The target is a UspA domain protein from Salisediminibacterium, possibly a single domain of a longer chain. Its binding site is a largely hydrophobic surface formed by helices, strands and loops, and the binder is a nanobody.

Target sequence: MNIVPHYEDAILEVTVDGEFTDEEITRLEAHFKEMKAGHSQVKMLLVIDNIHVTLKGLIEDLKFDMKYWNDFDKIAVVSDKKSVEIVTRLSSVLPKLEMKHFTLSKVTDATSWLKE

Starting nanobody: QVQLVESGGGLVQAGGSLRLSCAASGRLKGEVGYGWFRQAPGKERDIVAAITMISYLFYYADSVKGRFTISRDNAKNTVYLQMNSLKPEDTAVYYCNAAPEVSMAWDFPTSWGQGTQVTVSS

Predicted complex (target, then binder):
Amino acid sequence: MNIVPHYEDAILEVTVDGEFTDEEITRLEAHFKEMKAGHSQVKMLLVIDNIHVTLKGLIEDLKFDMKYWNDFDKIAVVSDKKSVEIVTRLSSVLPKLEMKHFTLSKVTDATSWLKE
Amino acid sequence: QVQLVESGGGLVQAGGSLRLSCAASGRLKGEVGYGWFRQAPGKERDIVAAITMISYLFYYADSVKGRFTISRDNAKNTVYLQMNSLKPEDTAVYYCNAAPEVSMAWDFPTSWGQGTQVTVSS
């Protein structure tokens, strides 16, 4: 997992490039806390290409999501996987969080959307 | 509490396919993930597949990778498990559930539906 903080925009750029583990969630949490200390809300550019999720990684991600989902206002999910869908139902039950899906060829559009 | 109802099980020949459905009955409360689980007679309940709603992660147990696909239909508020290339060892009662279960200090998840029986004949 590669994490690039864009501090002035409050954007965490996260690229998942292989195994998704509990250690990588610990790294993500550290970057999130640093970003959150300087901003009221955090945005995420999540780029998923070829990923293998371990059971421990899944569990820690769910814990992170339950703890911090209210601290995000926009998440752009960039992936070519057909099973990834933008969840409009989350918008109805999570009114402060906007989520949008983009293909890998549309990363620039995803970045522009996060900054709106 | 959201109550999730499983359906779509049945008897199928080895190598066959089934699609299980998990429909929400009642008001959802910002669930951050959904999972499919299975329990064979005399065995513990095991996770089969899961999807996270914020990070868009997909998890599959090694025994089902490449054969099973979890998906979601936002319009129908339904989670699916597409099961292909079924084997006799996939025979089990299949359950779905959601995270978070707020009172889950001891078990995750803590409440379960009736499940749906999948039987794969050789």
């Amino acid at each position: 997992m590669n994490i690039v903080p864009h501090y002035e925009d409050a954007i965490l750029e996260v690229t998942v490039d292989g195994e998704f583990t509990d250690e990588e969630i610990t790294r993500l949490e550290a970057h999130f806390k640093e970003m959150k200390a300087g901003h009221s809300q955090v945005k995420m550019l999540l780029v998923i290409d070829n990923i293998h999720v371990t059971l421990k990684g899944l569990i820690e991600d769910l814990k992170f999501d339950m703890k911090y989902w209210n601290d995000f206002d926009k998440i752009a999910v960039v992936s070519d996987k057909k099973s990834v869908e933008i969840v409009t139902r989350l918008s109805s039950v999570l009114p402060k969080l906007e989520m949008k899906h983009f293909t890998l060829s549309k990363v620039t559009d995803a970045t522009s959307w996060l900054k709106e | 509490q959201v109550q999730l109802v499983e359906s779509g099980g049945g008897l199928v020949q080895a190598g066959g396919s089934l699609r299980l459905s998990c429909a929400a009955s009642g008001r959802l409360k910002g669930e951050v993930g959904y999972g499919w689980f299975r329990q064979a007679p005399g065995k513990e309940r095991d996770i089969v597949a899961a999807i996270t709603m914020i990070s868009y992660l997909f998890y599959y147990a090694d025994s089902v990778k490449g054969r099973f696909t979890i998906s979601r239909d936002n319009a129908k508020n339904t989670v699916y498990l597409q099961m292909n290339s079924l084997k006799p060892e996939d025979t089990a009662v299949y359950y779905c559930n959601a995270a978070p279960e707020v009172s889950m200090a001891w078990d995750f998840p803590t409440s379960w539906g009736q499940g749906t029986q999948v039987t794969v004949s050789s």

Numbering runs sequentially along each chain. At the outset, the nanobody's CDR2 loop supplies most of the contacts, meeting nonpolar target residues such as F20, L58, W69 and V87 and the acidic pair D61 and D65. Every structure and effect on binding described here comes from computation rather than experiment. Each step modifies the template, the best design so far.

The first substitution, M53W, is predicted to weaken binding. The binder's flexible methionine lies against target V87 and L90, whereas the variant with the bulkier, rigid tryptophan cannot be placed reliably.

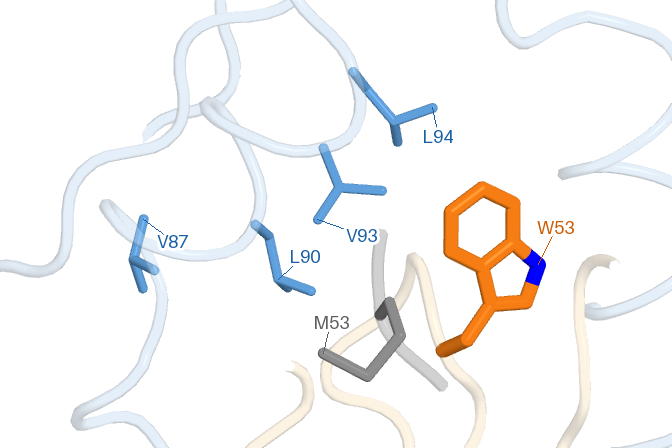
M53W near target V87, L90, V93 and L94, with the old side chain gray, the new one orange and target residues blue. Dashes in these pictures mark polar contacts in a single prediction; the text goes by what most predictions agree on, which may be fewer bonds.

According to the prediction, the G30W and F58H variant binds far worse than the template. Binder G30, in CDR1, grazes target V93 and L94, while F58 rests on target S83 and V84. No dependable complex emerges, and either the added bulk or the more polar ring could be responsible.

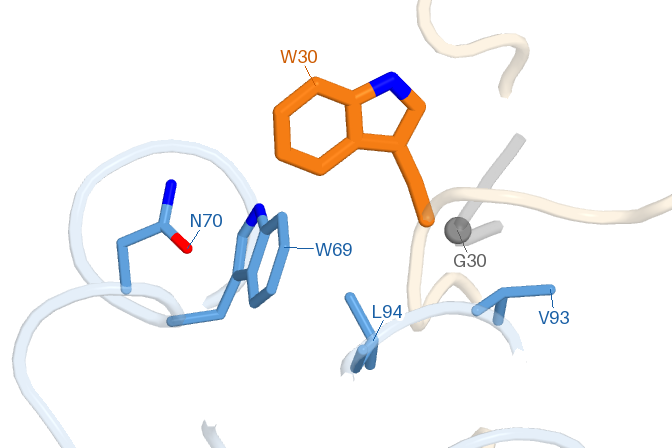
G30W laid onto the template's pose, with target W69, N70, V93 and L94.

With I54V, binding is expected to fall sharply. Binder I54 sits against target D65 and W69. Valine is only one carbon smaller, yet the binding geometry becomes uncertain, which suggests that this position needs reach as well as hydrophobicity.

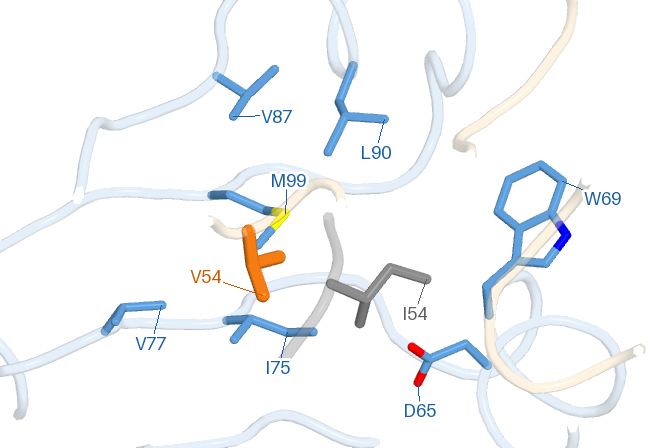
I54V laid onto the template's pose, with target D65, W69 and I75.

G30E produces much looser predicted binding, with no well-defined pose. Glutamate would bring bulk and charge beside the nonpolar target V93 and L94. As the tryptophan variant also fares badly, the loop may need glycine's small size or backbone freedom.

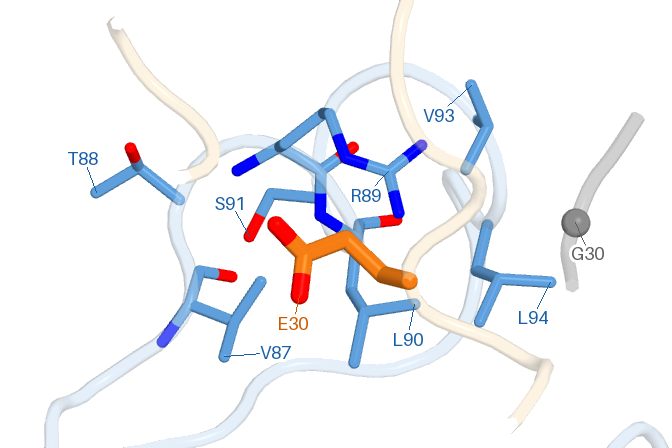
G30E overlaid on the template's pose, near target L90, V93 and L94.

The pairing of F58D and Y59R is computed to be strongly unfavorable. Binder Y59 covers target V53, T54, L55 and L58, and F58 meets target S83 and V84. Exchanging both rings for charged groups plausibly sacrifices nonpolar packing, although the variant's placement is unresolved.

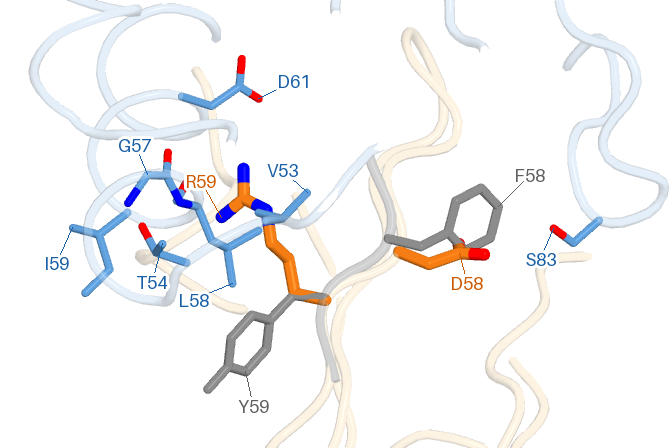
F58D and Y59R overlaid on the template's pose, with target V53, T54, L58 and S83.

Modelling T52E with S55Y suggests much poorer binding. In the template, T52 touches target L62, and S55 hydrogen-bonds to target D61 and D65. Glutamate might repel those aspartates, or tyrosine might crowd them, but there is no reliable structure to consult.

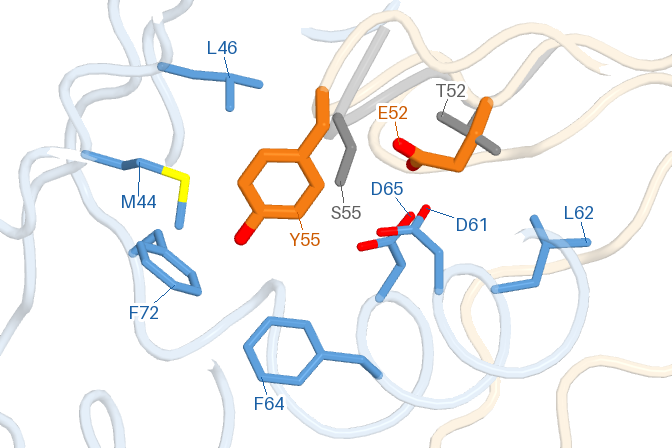
T52E and S55Y laid onto the template's pose, with target D61, L62 and D65.

The T52R variant is predicted to bind far worse than the template, and it finds no convincing orientation. Arginine could in principle pair with the target's aspartates, so the result hints that space beside target L62 matters more than complementary charge.

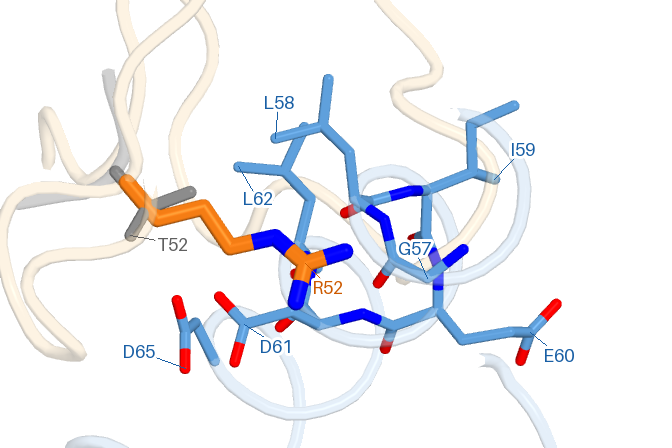
T52R overlaid on the template's pose, near target L58, D61, L62 and D65.

When L28I and Y56D are combined, expected binding drops steeply and the pose becomes doubtful. Binder L28 only brushes target V93, whereas Y56 lies among target V77, V84, I86, V87 and M99. A carboxylate would suit that nonpolar patch poorly, though this step does not separate the substitutions.

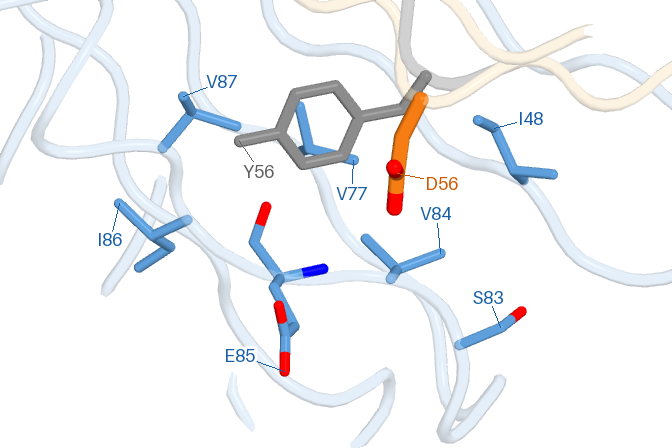
Y56D laid onto the template's pose, with target V77, V84, I86 and V87.

M53W together with S55L produces tighter predicted binding, and this variant becomes the template. Binder L55 gives up serine's hydrogen bonds and reaches target F20, L28, M44 and L46 while staying against D61. Binder W53 lies on target L90, V93 and L94. Elsewhere, binder T52 gains a hydrogen bond to target D61 and binder I54 adds target F72 and I75, while framework I47 loses target L55.

Since M53W alone is unfavorable, the gain appears to depend on the leucine, probably through burial in a hydrophobic pocket that serine leaves unused. Whether tryptophan helps in this setting is unknown, because S55L is not examined alone.

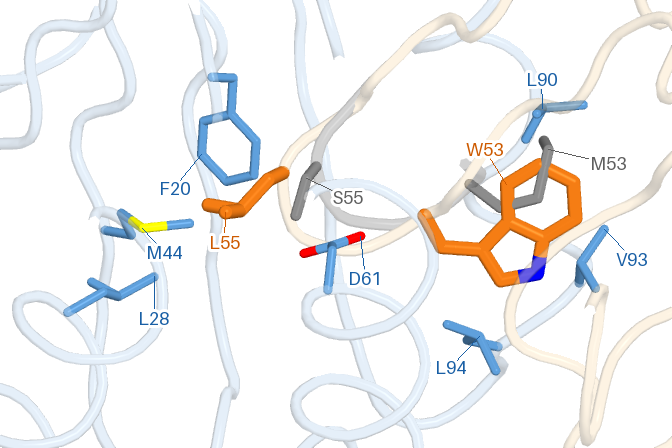
M53W and S55L with target F20, L28, M44, D61, L90, V93 and L94.

I54M is computed to be favorable and is carried forward. Methionine meets the same target residues as isoleucine: D65, W69, F72 and I75. Meanwhile, binder W53 loses target L94 and framework R72 loses target V93. The contacts alone do not explain the gain, though a longer, unbranched chain may fit more comfortably among the aromatic rings.

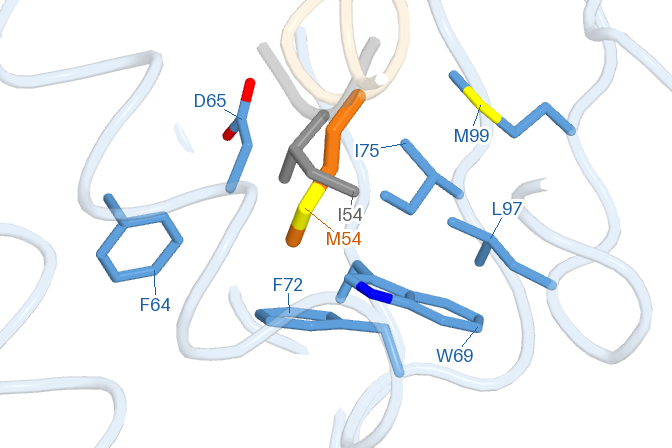
I54M among target D65, W69, F72 and I75.

Evaluating Y56F points to much poorer predicted binding, with no settled pose. Binder Y56 now contacts target I48, V77 and V87. Phenylalanine keeps the ring and lacks only the hydroxyl, whose apparent importance these nonpolar contacts leave unexplained.

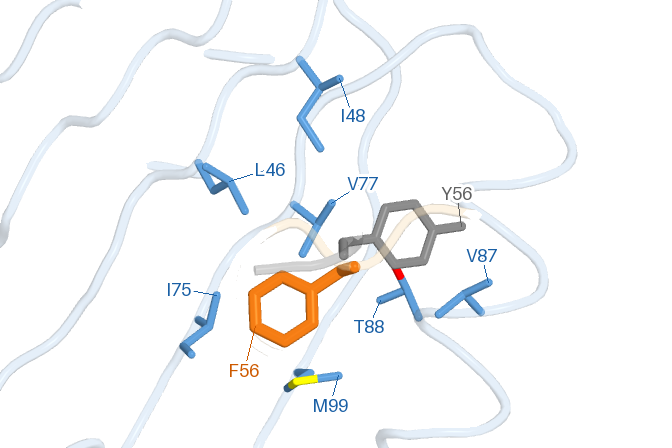
Y56F beside target I48, V77, V87 and M99.

According to the prediction, the E31T variant binds better than the template, which it replaces. Threonine keeps glutamate's contact with target V93. Nearby, binder G30 gains a backbone-to-backbone hydrogen bond with that valine, and binder K29 settles against target W69 and P95, although binder I51 and W53 lose target V87. A shorter, uncharged side chain may let CDR1 lie closer to this nonpolar target loop.

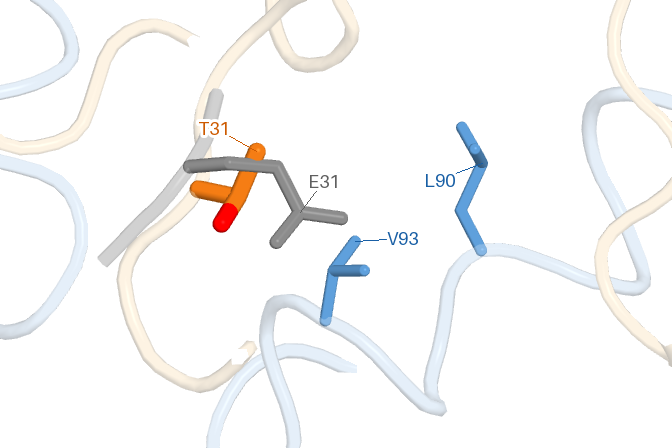
E31T beside target L90 and V93.

With Y56G, binding is expected to decrease greatly. Glycine retains none of the ring's packing against target I48, V77 and V87. Binder F58 picks up target S83, but binder T31, V32 and L55 lose target V93, W69 and L28, respectively, suggesting that the tyrosine helps seat the wider interface.

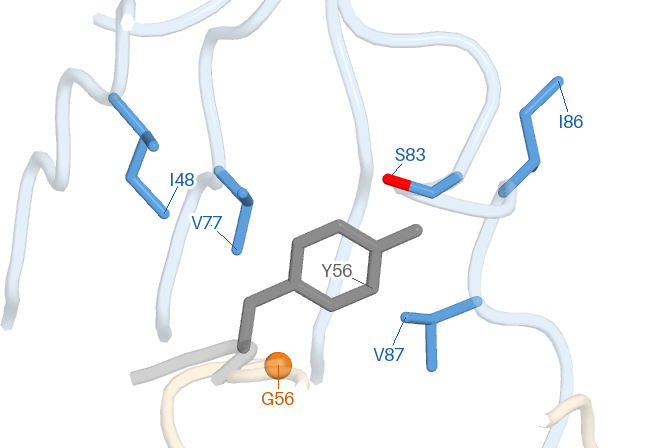
Y56G with target I48, V77, S83 and V87.

Y56D, now on its own, gives far looser modelled binding and no trustworthy arrangement of the complex. Aspartate removes the ring and would put a charge beside target I48, V77 and V87, which offer little to compensate for its lost hydration.

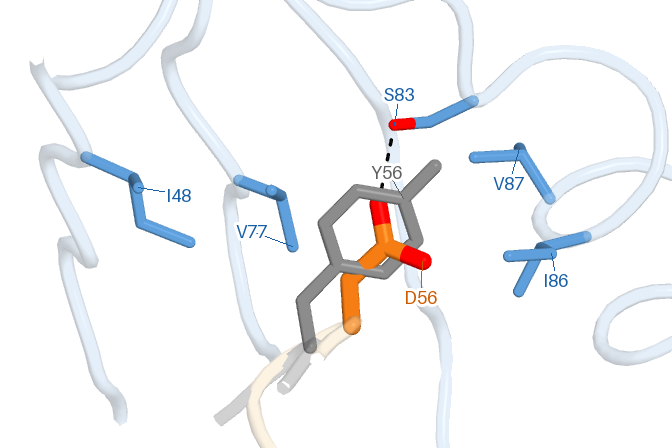
Y56D with target I48, V77, I86 and V87.

L57F is predicted to be strongly unfavorable. Binder L57 fits against target F20, V53 and D61, whereas the variant's position is uncertain. Phenylalanine is also hydrophobic, so its larger, flatter shape is the likely difficulty.

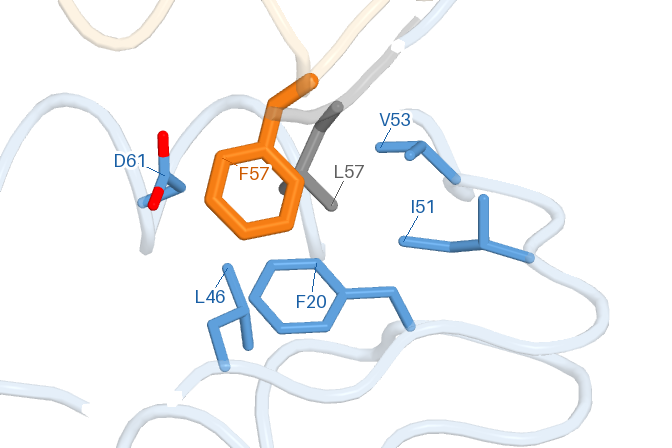
L57F near target F20, V53 and D61.

Modelling K29Y with T52Y suggests much weaker binding, without a clear pose. The pair replaces the binder lysine lying on target W69 and P95 and the threonine that bonds to target D61 and touches L62. Crowding at position 52 would agree with the earlier variants there, but K29Y may contribute.

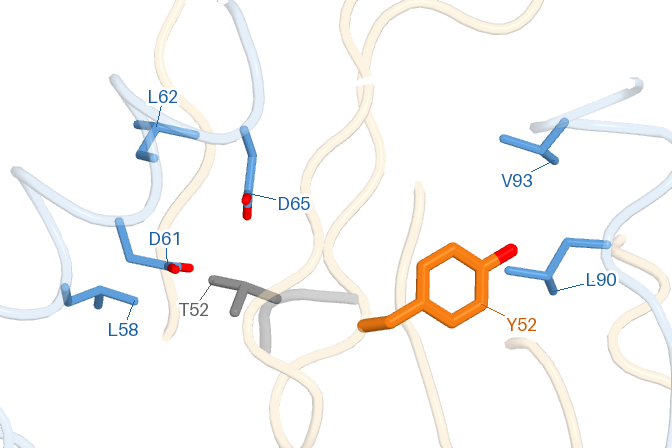
T52Y near target L58, D61, L62 and D65.

The E101D variant is predicted to bind about as well as the template, which is retained. Binder E101, in CDR3, has no persistent target contact, and aspartate only skims target M66. Shortening a peripheral side chain while keeping its charge seems to matter little.

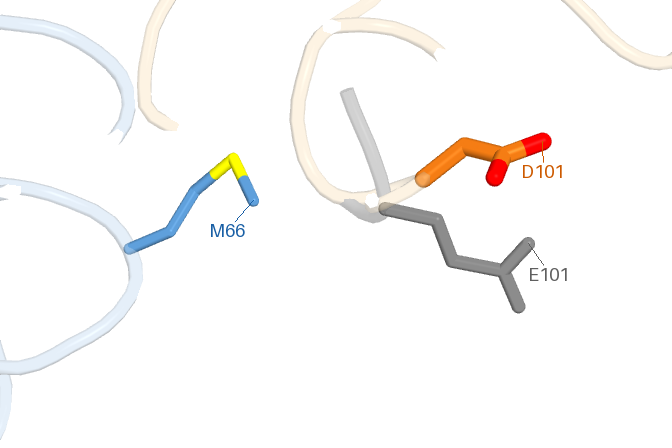
E101D beside target M66.

Once A50G is introduced, expected binding falls markedly. The binder's alanine methyl group presses on target L58, which glycine hardly reaches. Binder T52 picks up that leucine, but binder K29 and T31 lose target W69 and V93, and framework N77 loses its hydrogen bond to target S92. Lost packing or a more flexible backbone may unsettle the fit.

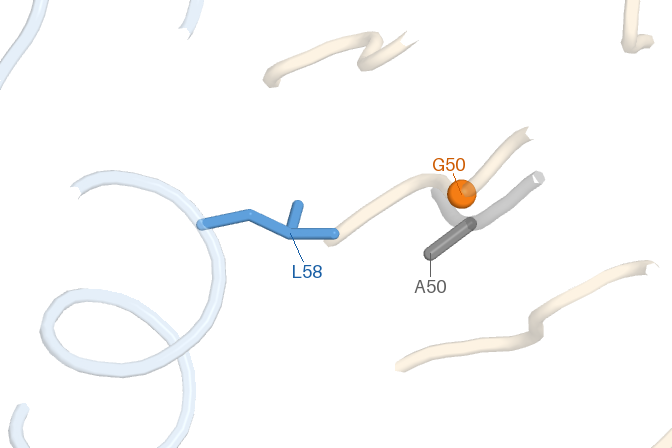
A50G beside target L58.

V32S produces much looser computed binding. Binder V32 contacts target D65, M66 and W69. Serine keeps D65 and M66 and adds a hydrogen bond to the backbone of target L62, but loses W69. Binder K29 also leaves target W69 and P95, and binder T31 leaves target V93. The new bond apparently cannot repay the lost CDR1 packing.

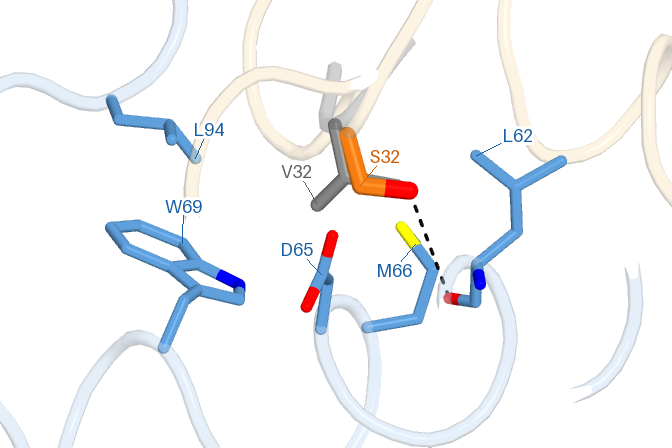
V32S with target L62, D65, M66 and W69.

The best design carries E31T, M53W, I54M and S55L. It is predicted to bind far better than the starting nanobody, with moderate confidence in the modelled interface.

Final nanobody: QVQLVESGGGLVQAGGSLRLSCAASGRLKGTVGYGWFRQAPGKERDIVAAITWMLYLFYYADSVKGRFTISRDNAKNTVYLQMNSLKPEDTAVYYCNAAPEVSMAWDFPTSWGQGTQVTVSS

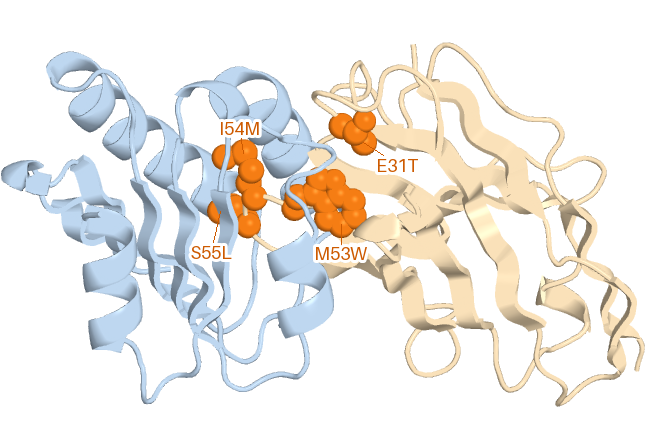
The final complex, with the target pale blue, the binder pale orange and the side chains from E31T, M53W, I54M and S55L as orange spheres.

For this target, the predictions favor a CDR2 whose hydrophobic side chains are closely matched in shape to the site. That means leucine at 55 for the pocket around target F20, M44 and L46, methionine at 54 beside target W69 and F72, tyrosine at 56 and leucine at 57. Binder A50 and Y59 cover target L58, while T52 offers a compact hydrogen-bonding partner to target D61. Tryptophan at 53 is supported only in company with leucine at 55.

In CDR1, the predictions favor glycine at 30, threonine at 31 and valine at 32, which together with K29 engage target W69 and the loop bearing V93 and P95. They argue against bulk at binder positions 30, 52 and 57, against trimming or adding polarity to the nonpolar contacts at 32, 50 and 54, and against exchanging the CDR2 aromatics for charged residues. At position 56, even phenylalanine is a poor predicted substitute for tyrosine.